# Side-chain swaps in an antibody Fv against a blue copper domain protein

The target was a blue (type 1) copper domain-containing protein from a Gemmatimonadota bacterium.

Target sequence: MRARLMIVPLAAAILACGGSSDSTAPGTGSTGGTGGTGGTTPVATTSVEMLNTSFTPRAIRVAPGATVTWTNSDGIAHNVTFAAAANVPASANFAAGSVALQMPAAAGTYAYSCTLHPGMSGTVTVQ

Starting Fv, with heavy and light chains each numbered sequentially: VH: EVQLQESGPSLVKPSQTLSLTCSVTGDSVASGIWSWIRKFPGNKLEYMGYIFRYGNTHYHPSLKSRISITRDTSKNQHYLQLSSVTTEDTATYYCANASLEYWGEGTLVTVSA VL: DIVLTQSPATLSVTPGDSVSLSCRASQSISNVLHWYQQKSHESPRLLIKYASESLSGIPSRFSGSGSGTDFTLSINSVETEDFGMYFCQQGLGLPATFGGGTKLEIK

Structure prediction before any mutation:
């Protein structure tokens, strides 16, 4: 079942998140290992883009019970599917527009994926 | 409700550029993903390409050297340009949304001397 | 590219017959297979999305089934208005691709 489509302007959320800050990671590179400023820090946003068969940002941080919107910018079918323990109903498959899902109230990090494309995954940290 | 309408010339000479317009009502070209499809004589459908919400595009590999899909968000229109046409480009051209749920009426374009 | 093979190419039937049209994908496309009808001088009309999902305004005699690589469009008790071309289309991978079509014609 497809969630109610809502078109969310991604540009505003991206600007607020400072989504290009990944460039700060190079400061800790050691030979043979990946060191960094703690890897990918979850971005404070409720907007995620599905682009290049990826979730962008891959890791986000939201308030308890927040509604997160996923926008499909790939023109192929994707879905948003959380592990069963999260108790977040999976989205339907959709090729355009957006779906909105309410996150759990309980604090934690909740992994999700697109079940149509192996390796297409992300996380939502509720805190 | 989303509605799409193609417009442009019905006759184009070989080696010229085919230019078509898709006018969209009921949705914003700036926030959607929009596509062009053509149907050849003999009922073969070919997906030509998309324009995505940030203006980036994806083209069918066989057309990549000749195709351009662009948009004008102030007019709520998107455009197809196909350069160096031959008689093999004679087809009915459709614009559609990305999920191919909403199609324009189609416009027959004949490439002939 | 994901290739969709439709069979038969032509299906000749009498109104009232029930028929099945086949679409086979060259690789698994999960349920991301859509069916379109196109009558002469008309744009394609979406009949079934995601293999089996019904749409408002489409007669209930149309139904779809399958997943993975093998898909079927069924028309229960064909009516005279149903004659025309039928296409399957996959939306899993870019570029999107169509089958070669099945022509449903009166016997």
């Amino acid at each position: 079942m497809r969630a109610r489509l809502m078109i969310v302007p991604l540009a505003a959320a991206i600007l607020a998140c400072g989504g290009s800050s990944d460039s700060t990671a190079p400061g800790t590179g050691s030979t043979g290992g990946t060191g960094g400023t703690g890897g990918t820090t979850p971005v404070a946003t409720t907007s995620v883009e599905m682009l290049n068969t990826s979730f962008t940002p891959r890791a986000i941080r939201v308030a308890p019970g927040a509604t997160v919107t996923w926008t499909n910018s790939d023109g192929i079918a994707h879905n948003v599917t959380f592990a069963a323990a999260a108790n977040v109903p999976a989205s339907a498959n959709f090729a355009a527009g957006s779906v909105a899902l309410q996150m759990p109230a309980a604090a934690g990090t909740y992994a999700y994926s697109c079940t149509l494309h192996p390796g297409m995954s992300g996380t939502v940290t509720v805190q | 409700e989303v509605q799409l309408q193609e417009s442009g010339p019905s006759l184009v000479k070989p080696s010229q550029t085919l230019s078509l317009t898709c006018s969209v009502t009921g949705d914003s070209v700036a926030s959607g993903i929009w596509s062009w499809i053509r149907k050849f004589p003999g009922n073969k459908l070919e997906y030509m390409g998309y324009i995505f919400r940030y203006g980036n595009t994806h083209y069918h590999p066989s057309l990549k050297s000749r195709i351009s899909i662009t948009r004008d968000t102030s007019k709520n229109q998107h455009y197809l340009q196909l350069s160096s046409v031959t008689t093999e480009d004679t087809a009915t051209y459709y614009c559609a949304n990305a999920s191919l749920e909403y199609w324009g009426e189609g416009t027959l374009v004949t490439v002939s001397a | 590219d994901i290739v969709l093979t439709q069979s038969p190419a032509t299906l000749s039937v009498t109104p009232g017959d029930s028929v099945s049209l086949s679409c086979r994908a060259s690789q698994s496309i999960s349920n991301v297979l859509h069916w379109y009808q196109q009558k002469s001088h008309e744009s394609p009309r979406l009949l079934i999305k995601y293999a089996s999902e019904s749409l408002s305004g489409i007669p209930s005699r149309f139904s779809g089934s399958g997943s993975g690589t093998d898909f079927t469009l069924s028309i229960n008790s064909v009516e005279t208005e149903d004659f025309g071309m039928y296409f399957c289309q996959q939306g899993l991978g870019l570029p999107a691709t169509f089958g070669g079509g099945t022509k449903l014609e009166i016997k």

All structures and binding changes were computational predictions, not laboratory measurements.

## 1. Heavy Ala98Gly

With heavy Ala98Gly installed, the Fv was predicted to be an inferior binder. In the parent, the best design so far, this CDR-H3 alanine only grazed target Ala96, and the variant had no reliable pose. Glycine removes a methyl group and frees the backbone, either of which may have unsettled the loop.

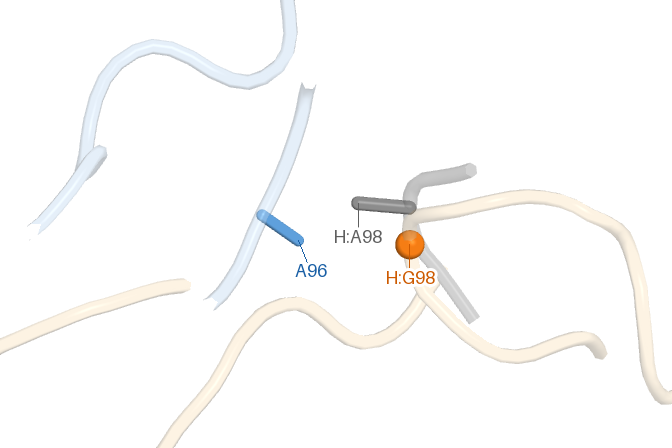
Heavy Ala98Gly near target Ala96, with the old side chain gray, the new one orange and target residues blue. Dashes in these pictures mark polar contacts in a single prediction; a bond that most other predictions lack is treated as absent in the text.

## 2. Heavy Ile33Thr, heavy Phe52Met and light Val32Lys

Together, heavy Ile33Thr, heavy Phe52Met and light Val32Lys were a predicted loss for binding. In the parent, heavy Ile33 (CDR-H1) rested on target Ser73, heavy Phe52 (CDR-H2) on target Ser73 and Asp74, and light Val32 (CDR-L1) on target Ala77 and Leu116. The variant could not be placed with confidence. A charged lysine seemed ill suited to that last, nonpolar patch, but no swap was tested alone.

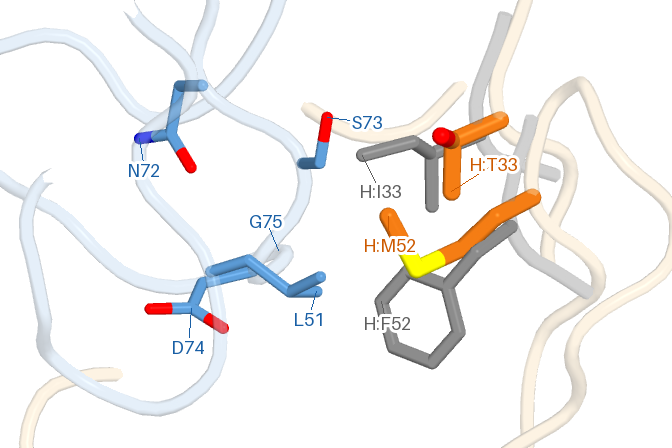
Heavy Phe52Met and Ile33Thr, overlaid on the parent's pose, near target Ser73, Asp74 and Gly75.

## 3. Heavy Tyr54Gly

Computed against the parent, heavy Tyr54Gly was negative for binding. The CDR-H2 tyrosine had packed against Glu49 on a target strand, whereas the glycine variant's placement was uncertain. The position probably needed enough side chain to reach that strand.

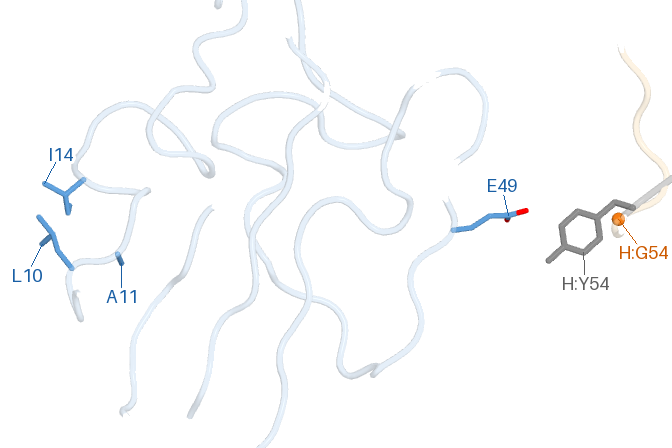
Heavy Tyr54Gly with target Leu10, Ala11, Ile14 and Glu49.

## 4. Heavy Ser31Gly, heavy Phe52Tyr and light Tyr50Trp

For heavy Ser31Gly, heavy Phe52Tyr and light Tyr50Trp, the predicted binding call was unchanged relative to the parent. The Fv adopted a different pose, in which heavy Tyr52 lay against target Leu51 instead of Ser73 and Asp74. Light Trp50 (CDR-L2) covered target Ala77, Asn93, Phe94 and Ala95, where tyrosine had packed only on Asn93. Heavy Gly31 (CDR-H1) brushed target Arg4, while the serine had lacked a steady partner. The larger ring's broader coverage came with no net benefit, and the parent was kept.

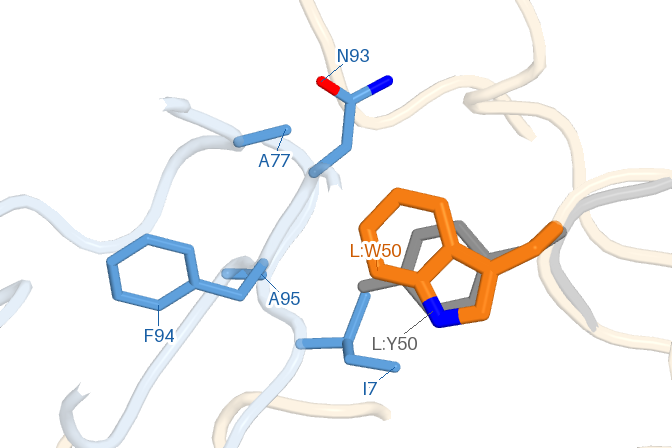
Light Tyr50Trp, with the parent overlaid on the new pose, near target Ala77, Asn93, Phe94 and Ala95.

## 5. Heavy Ser31Ala, heavy Arg53Thr and light Asn31Thr

Introduced into the parent, heavy Ser31Ala, heavy Arg53Thr and light Asn31Thr impaired predicted binding. Heavy Ser31 had made no stable contact, but heavy Arg53 (CDR-H2) had leaned on target Thr71, and light Asn31 (CDR-L1) had hydrogen-bonded to target Asn93. No dependable pose emerged. Losing the arginine's reach and charge was one possible cause, although it was not isolated.

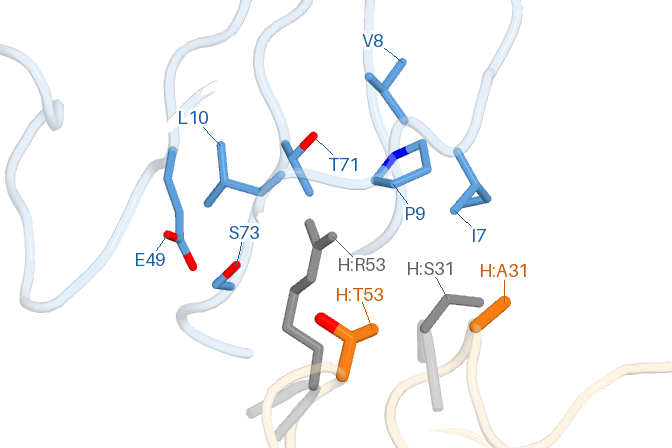
Heavy Arg53Thr and Ser31Ala, overlaid on the parent's pose, near target Glu49, Thr71 and Ser73.

## 6. Light Asn31Asp

The light Asn31Asp variant was predicted to bind the target worse. The asparagine had hydrogen-bonded to target Asn93, and the aspartate variant had no well-defined docking. Aspartate keeps the shape but trades a hydrogen-bond donor for a negative charge, which this particular parent apparently tolerated poorly.

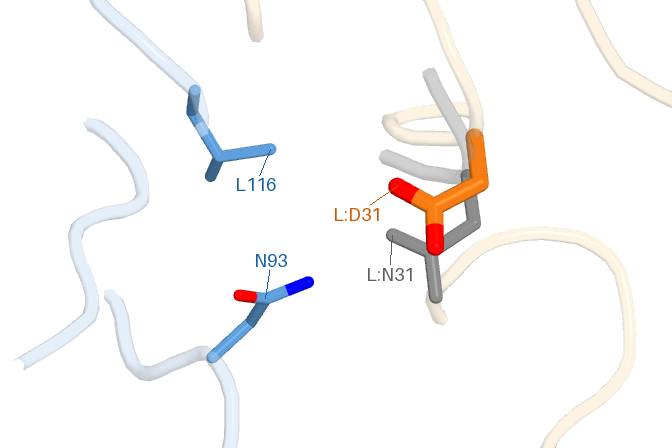
Light Asn31Asp, overlaid on the parent's pose, beside target Asn93 and Leu116.

## 7. Light Tyr50Gln

With light Tyr50Gln installed, the Fv was expected to be an inferior binder. The tyrosine had lain against target Asn93, and with glutamine the complex could not be modelled reliably. Since tryptophan had been tolerated among the swaps of step 4, this target loop seemed to prefer a flat aromatic face to a flexible amide. The starting design remained the parent.

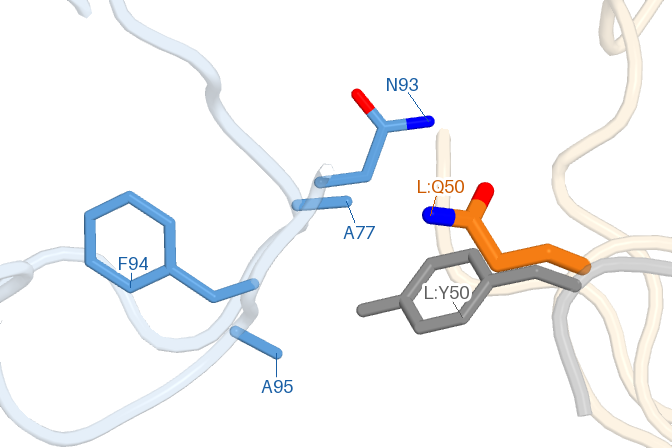
Light Tyr50Gln, overlaid on the parent's pose, near target Ala77, Asn93, Phe94 and Ala95.

## 8. Light Gly93Glu

Light Gly93Glu was a large predicted gain for binding. Both the old and new CDR-L3 residues only skimmed target Ile76, so direct contacts did not explain the result. The pose shifted, and heavy Phe52 lost its packing on target Ser73. Replacing glycine may have stiffened the loop, whose neighboring residues engaged target Ile76, Ala77, Leu116 and His117. This variant became the parent.

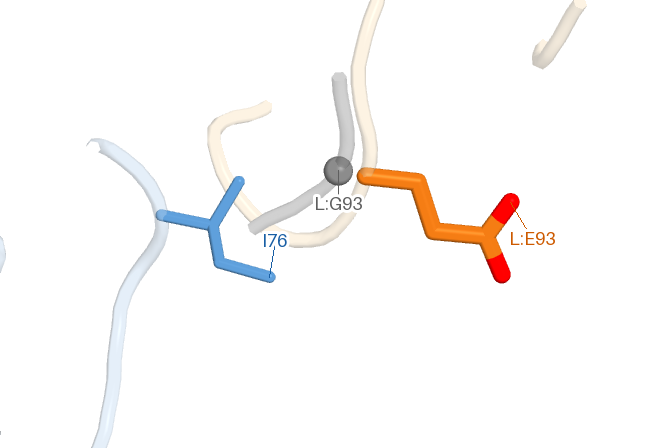
Light Gly93Glu beside target Ile76.

## 9. Heavy Phe52Asn

Computed against the new parent, heavy Phe52Asn was positive for binding. Phenylalanine had packed on target Asp74, whereas asparagine sat against target Ser73 and hydrogen-bonded to its backbone. Heavy Tyr50 also gained packing on target Asp74 and a hydrogen bond to its backbone, and heavy Tyr54 reached target Ser73. The small amide probably suited this polar loop and let its neighbors approach. The swap was carried forward.

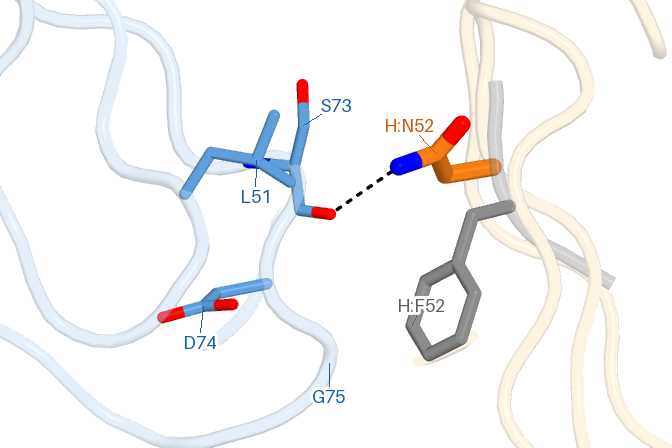
Heavy Phe52Asn with target Leu51, Ser73, Asp74 and Gly75.

## 10. Heavy Tyr54Leu, heavy Ser99Asn and light Ala96Leu

For heavy Tyr54Leu, heavy Ser99Asn and light Ala96Leu, the predicted binding call was improved relative to the parent. Heavy Leu54 still packed on target Glu49, but gave up the tyrosine's hydrogen bond to it and the contact with target Ser73. Two positions without steady partners now made glancing contacts: heavy Asn99 (CDR-H3) with target Ala96, and light Leu96 (CDR-L3) with target Gly75 and Ile76. Heavy Ala98 also settled against target Ala96. A snugger fit may have outweighed the lost bond, though no single swap could be credited. All three were carried forward.

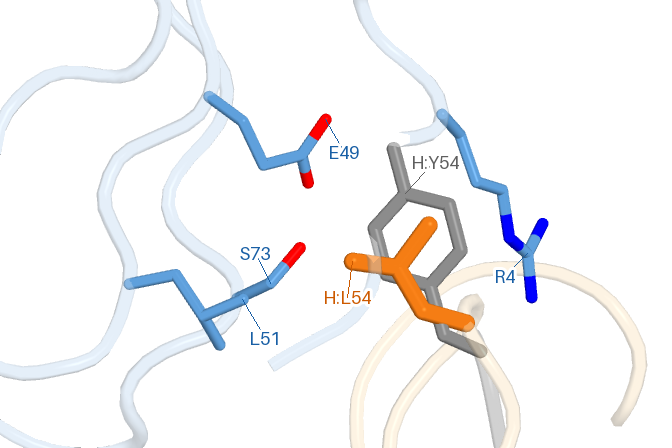
Heavy Tyr54Leu with target Arg4, Glu49, Leu51 and Ser73.

## 11. Heavy His58Arg

Placed in the parent, heavy His58Arg did not appreciably alter predicted binding. The CDR-H2 histidine had no persistent target contact, while arginine formed a salt bridge with target Asp74. The cost of desolvating the charges and ordering a long side chain may have cancelled the attraction. The swap was not kept.

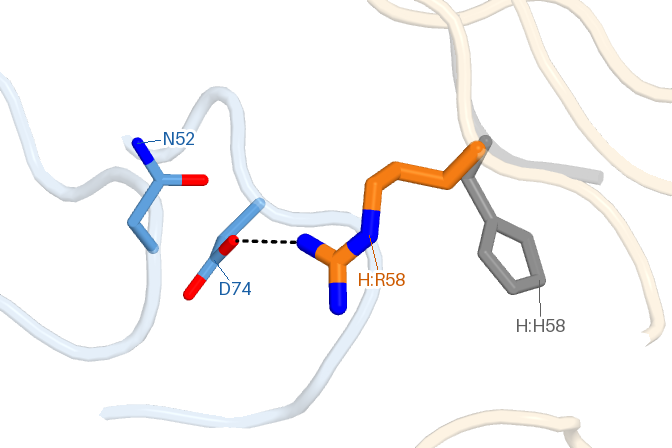
Heavy His58Arg with target Asn52 and Asp74.

## 12. Light Leu96Phe

The light Leu96Phe variant was modelled as binding the target worse. Leucine had just reached target Gly75 and Ile76, whereas phenylalanine packed on Ile76. Despite that firmer contact, the rigid ring may have been too bulky for a position that usually lies where the heavy and light chains meet. Leucine was retained.

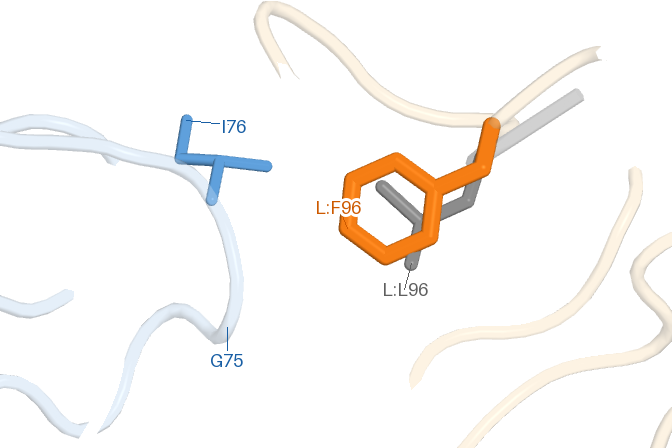
Light Leu96Phe beside target Gly75 and Ile76.

## 13. Heavy His58Arg, light Ser30Ile and light Asn31Asp

With heavy His58Arg, light Ser30Ile and light Asn31Asp installed, the Fv was predicted to be a roughly equivalent binder. Heavy Arg58 again paired with target Asp74. Light Ile30 (CDR-L1) packed on target Leu116, which serine had only grazed, and light Asp31 preserved the hydrogen bond to target Asn93. The added contacts brought no evident advantage, and the parent stood.

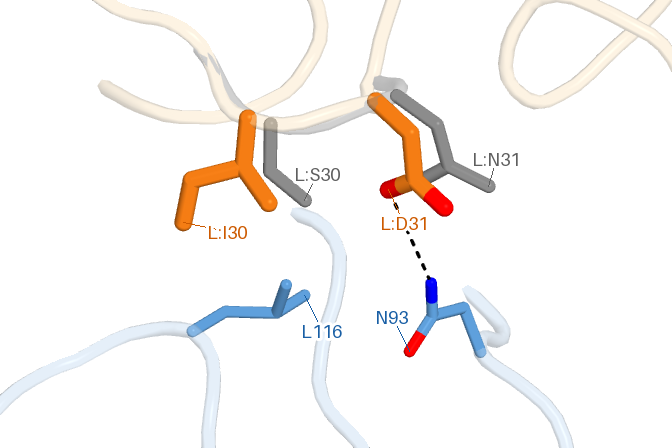
Light Asn31Asp and Ser30Ile with target Asn93 and Leu116.

## 14. Light Ser30Ile

Alone, light Ser30Ile was a non-event for predicted binding. Isoleucine again turned a faint contact with target Leu116 into nonpolar packing. That leucine was already engaged by light Val32 and Leu92, so further cover may have added little. Serine was retained.

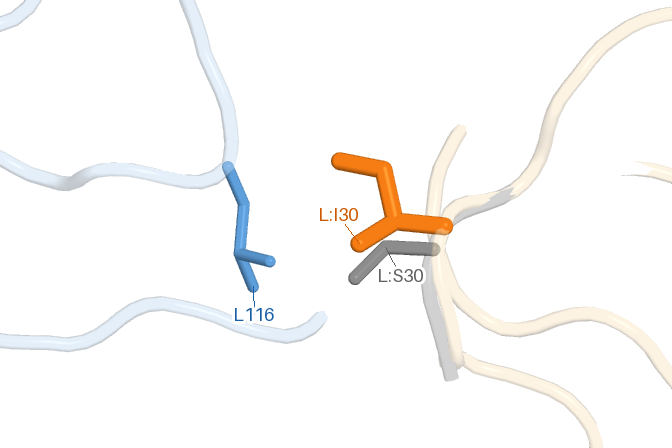
Light Ser30Ile beside target Leu116.

## 15. Light Asn31Asp

Computed against the parent, light Asn31Asp alone was flat for binding. Like asparagine, aspartate hydrogen-bonded to target Asn93, whose amide can serve as a donor. The same swap had been unfavorable in step 6, which suggested that the improved interface could absorb a change that the starting one could not. It was not adopted.

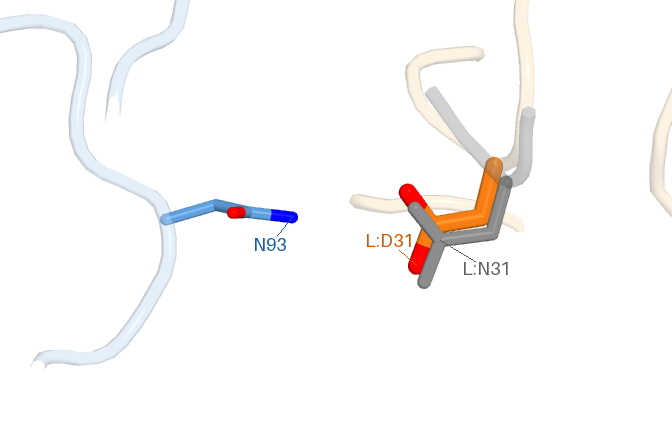
Light Asn31Asp beside target Asn93.

## 16. Light Asn31Leu

For light Asn31Leu, the predicted binding call was essentially unchanged. Leucine could not hydrogen-bond to target Asn93 and made only marginal contact with it, while heavy Ile33 gained packing on target Asp74. The hydrogen bond thus appeared dispensable in this parent, or was offset by the new packing. Asparagine stayed.

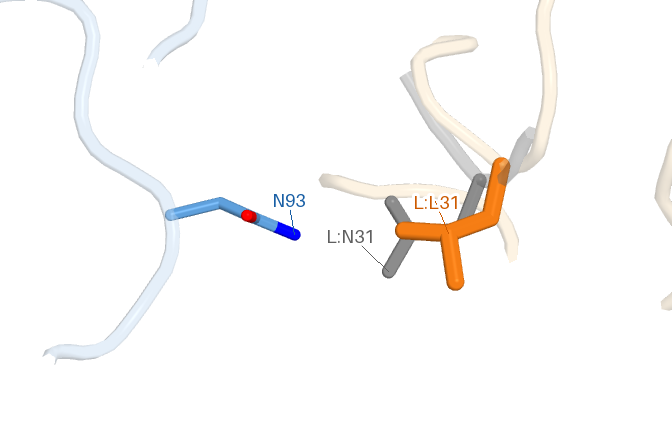
Light Asn31Leu beside target Asn93.

## 17. Heavy Ala98Lys

Introduced into the parent, heavy Ala98Lys impaired predicted binding. Both residues packed on target Ala96, so the contacts gave no clear explanation. A long, charged side chain may have been hard to accommodate there without an acidic partner. Together with step 1, this suggested that a small methyl group suited the position. The swap was discarded.

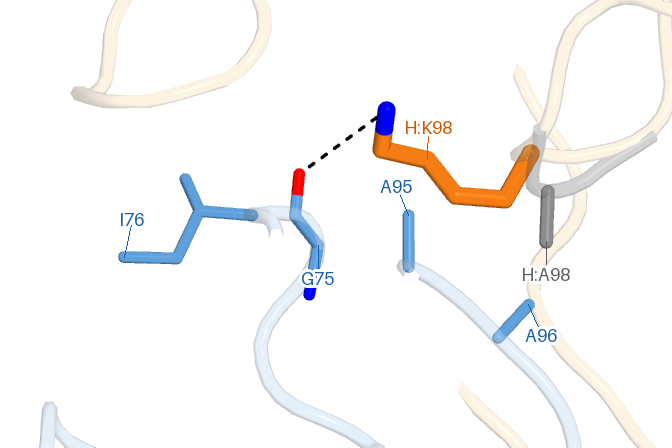
Heavy Ala98Lys, with the parent overlaid on the new pose, near target Gly75, Ile76, Ala95 and Ala96.

## The best design and what the target favored

The best design came from step 10 and carried heavy Phe52Asn, Tyr54Leu and Ser99Asn with light Gly93Glu and Ala96Leu. It was predicted to bind far better than the starting Fv, with a confidently modelled interface.

Final sequence: VH: EVQLQESGPSLVKPSQTLSLTCSVTGDSVASGIWSWIRKFPGNKLEYMGYINRLGNTHYHPSLKSRISITRDTSKNQHYLQLSSVTTEDTATYYCANANLEYWGEGTLVTVSA VL: DIVLTQSPATLSVTPGDSVSLSCRASQSISNVLHWYQQKSHESPRLLIKYASESLSGIPSRFSGSGSGTDFTLSINSVETEDFGMYFCQQGLELPLTFGGGTKLEIK

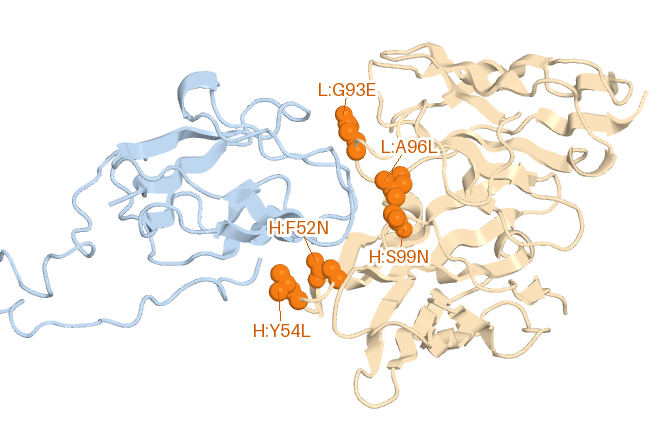
The final complex, with the target pale blue, the Fv pale orange and side chains that differ from the start as orange spheres.

On the heavy chain, the predictions favored polar groups that could bond to the backbone of target Ser73 and Asp74, supplied by Asn52 and Tyr50, with Ile33 packed alongside. At the target strands, heavy Arg53 formed a salt bridge with Glu49 and rested on Thr71, while heavy Leu54 provided bulk against Glu49. Facing target Ala96, alanine was preferred at heavy position 98.

On the light chain, the predictions favored an aromatic residue at position 50, where tyrosine packed on target Ala77 and Asn93 and bonded to the backbone of Ala95. Nonpolar light Val32, Leu92 and Leu94 covered target Ile76, Ala77 and Leu116, while the backbones of light Gly91 and Leu92 bonded to target Ala77 and His117, respectively. Glutamate in place of glycine at light position 93 gave the largest predicted gain, probably indirectly. Light position 31 became tolerant once the interface had improved.

The predictions disfavored glycine at heavy positions 54 and 98, lysine at heavy 98, glutamine at light 50 and phenylalanine at light 96. An extra salt bridge to target Asp74 and extra packing on target Leu116 looked chemically sensible, but neither improved predicted binding.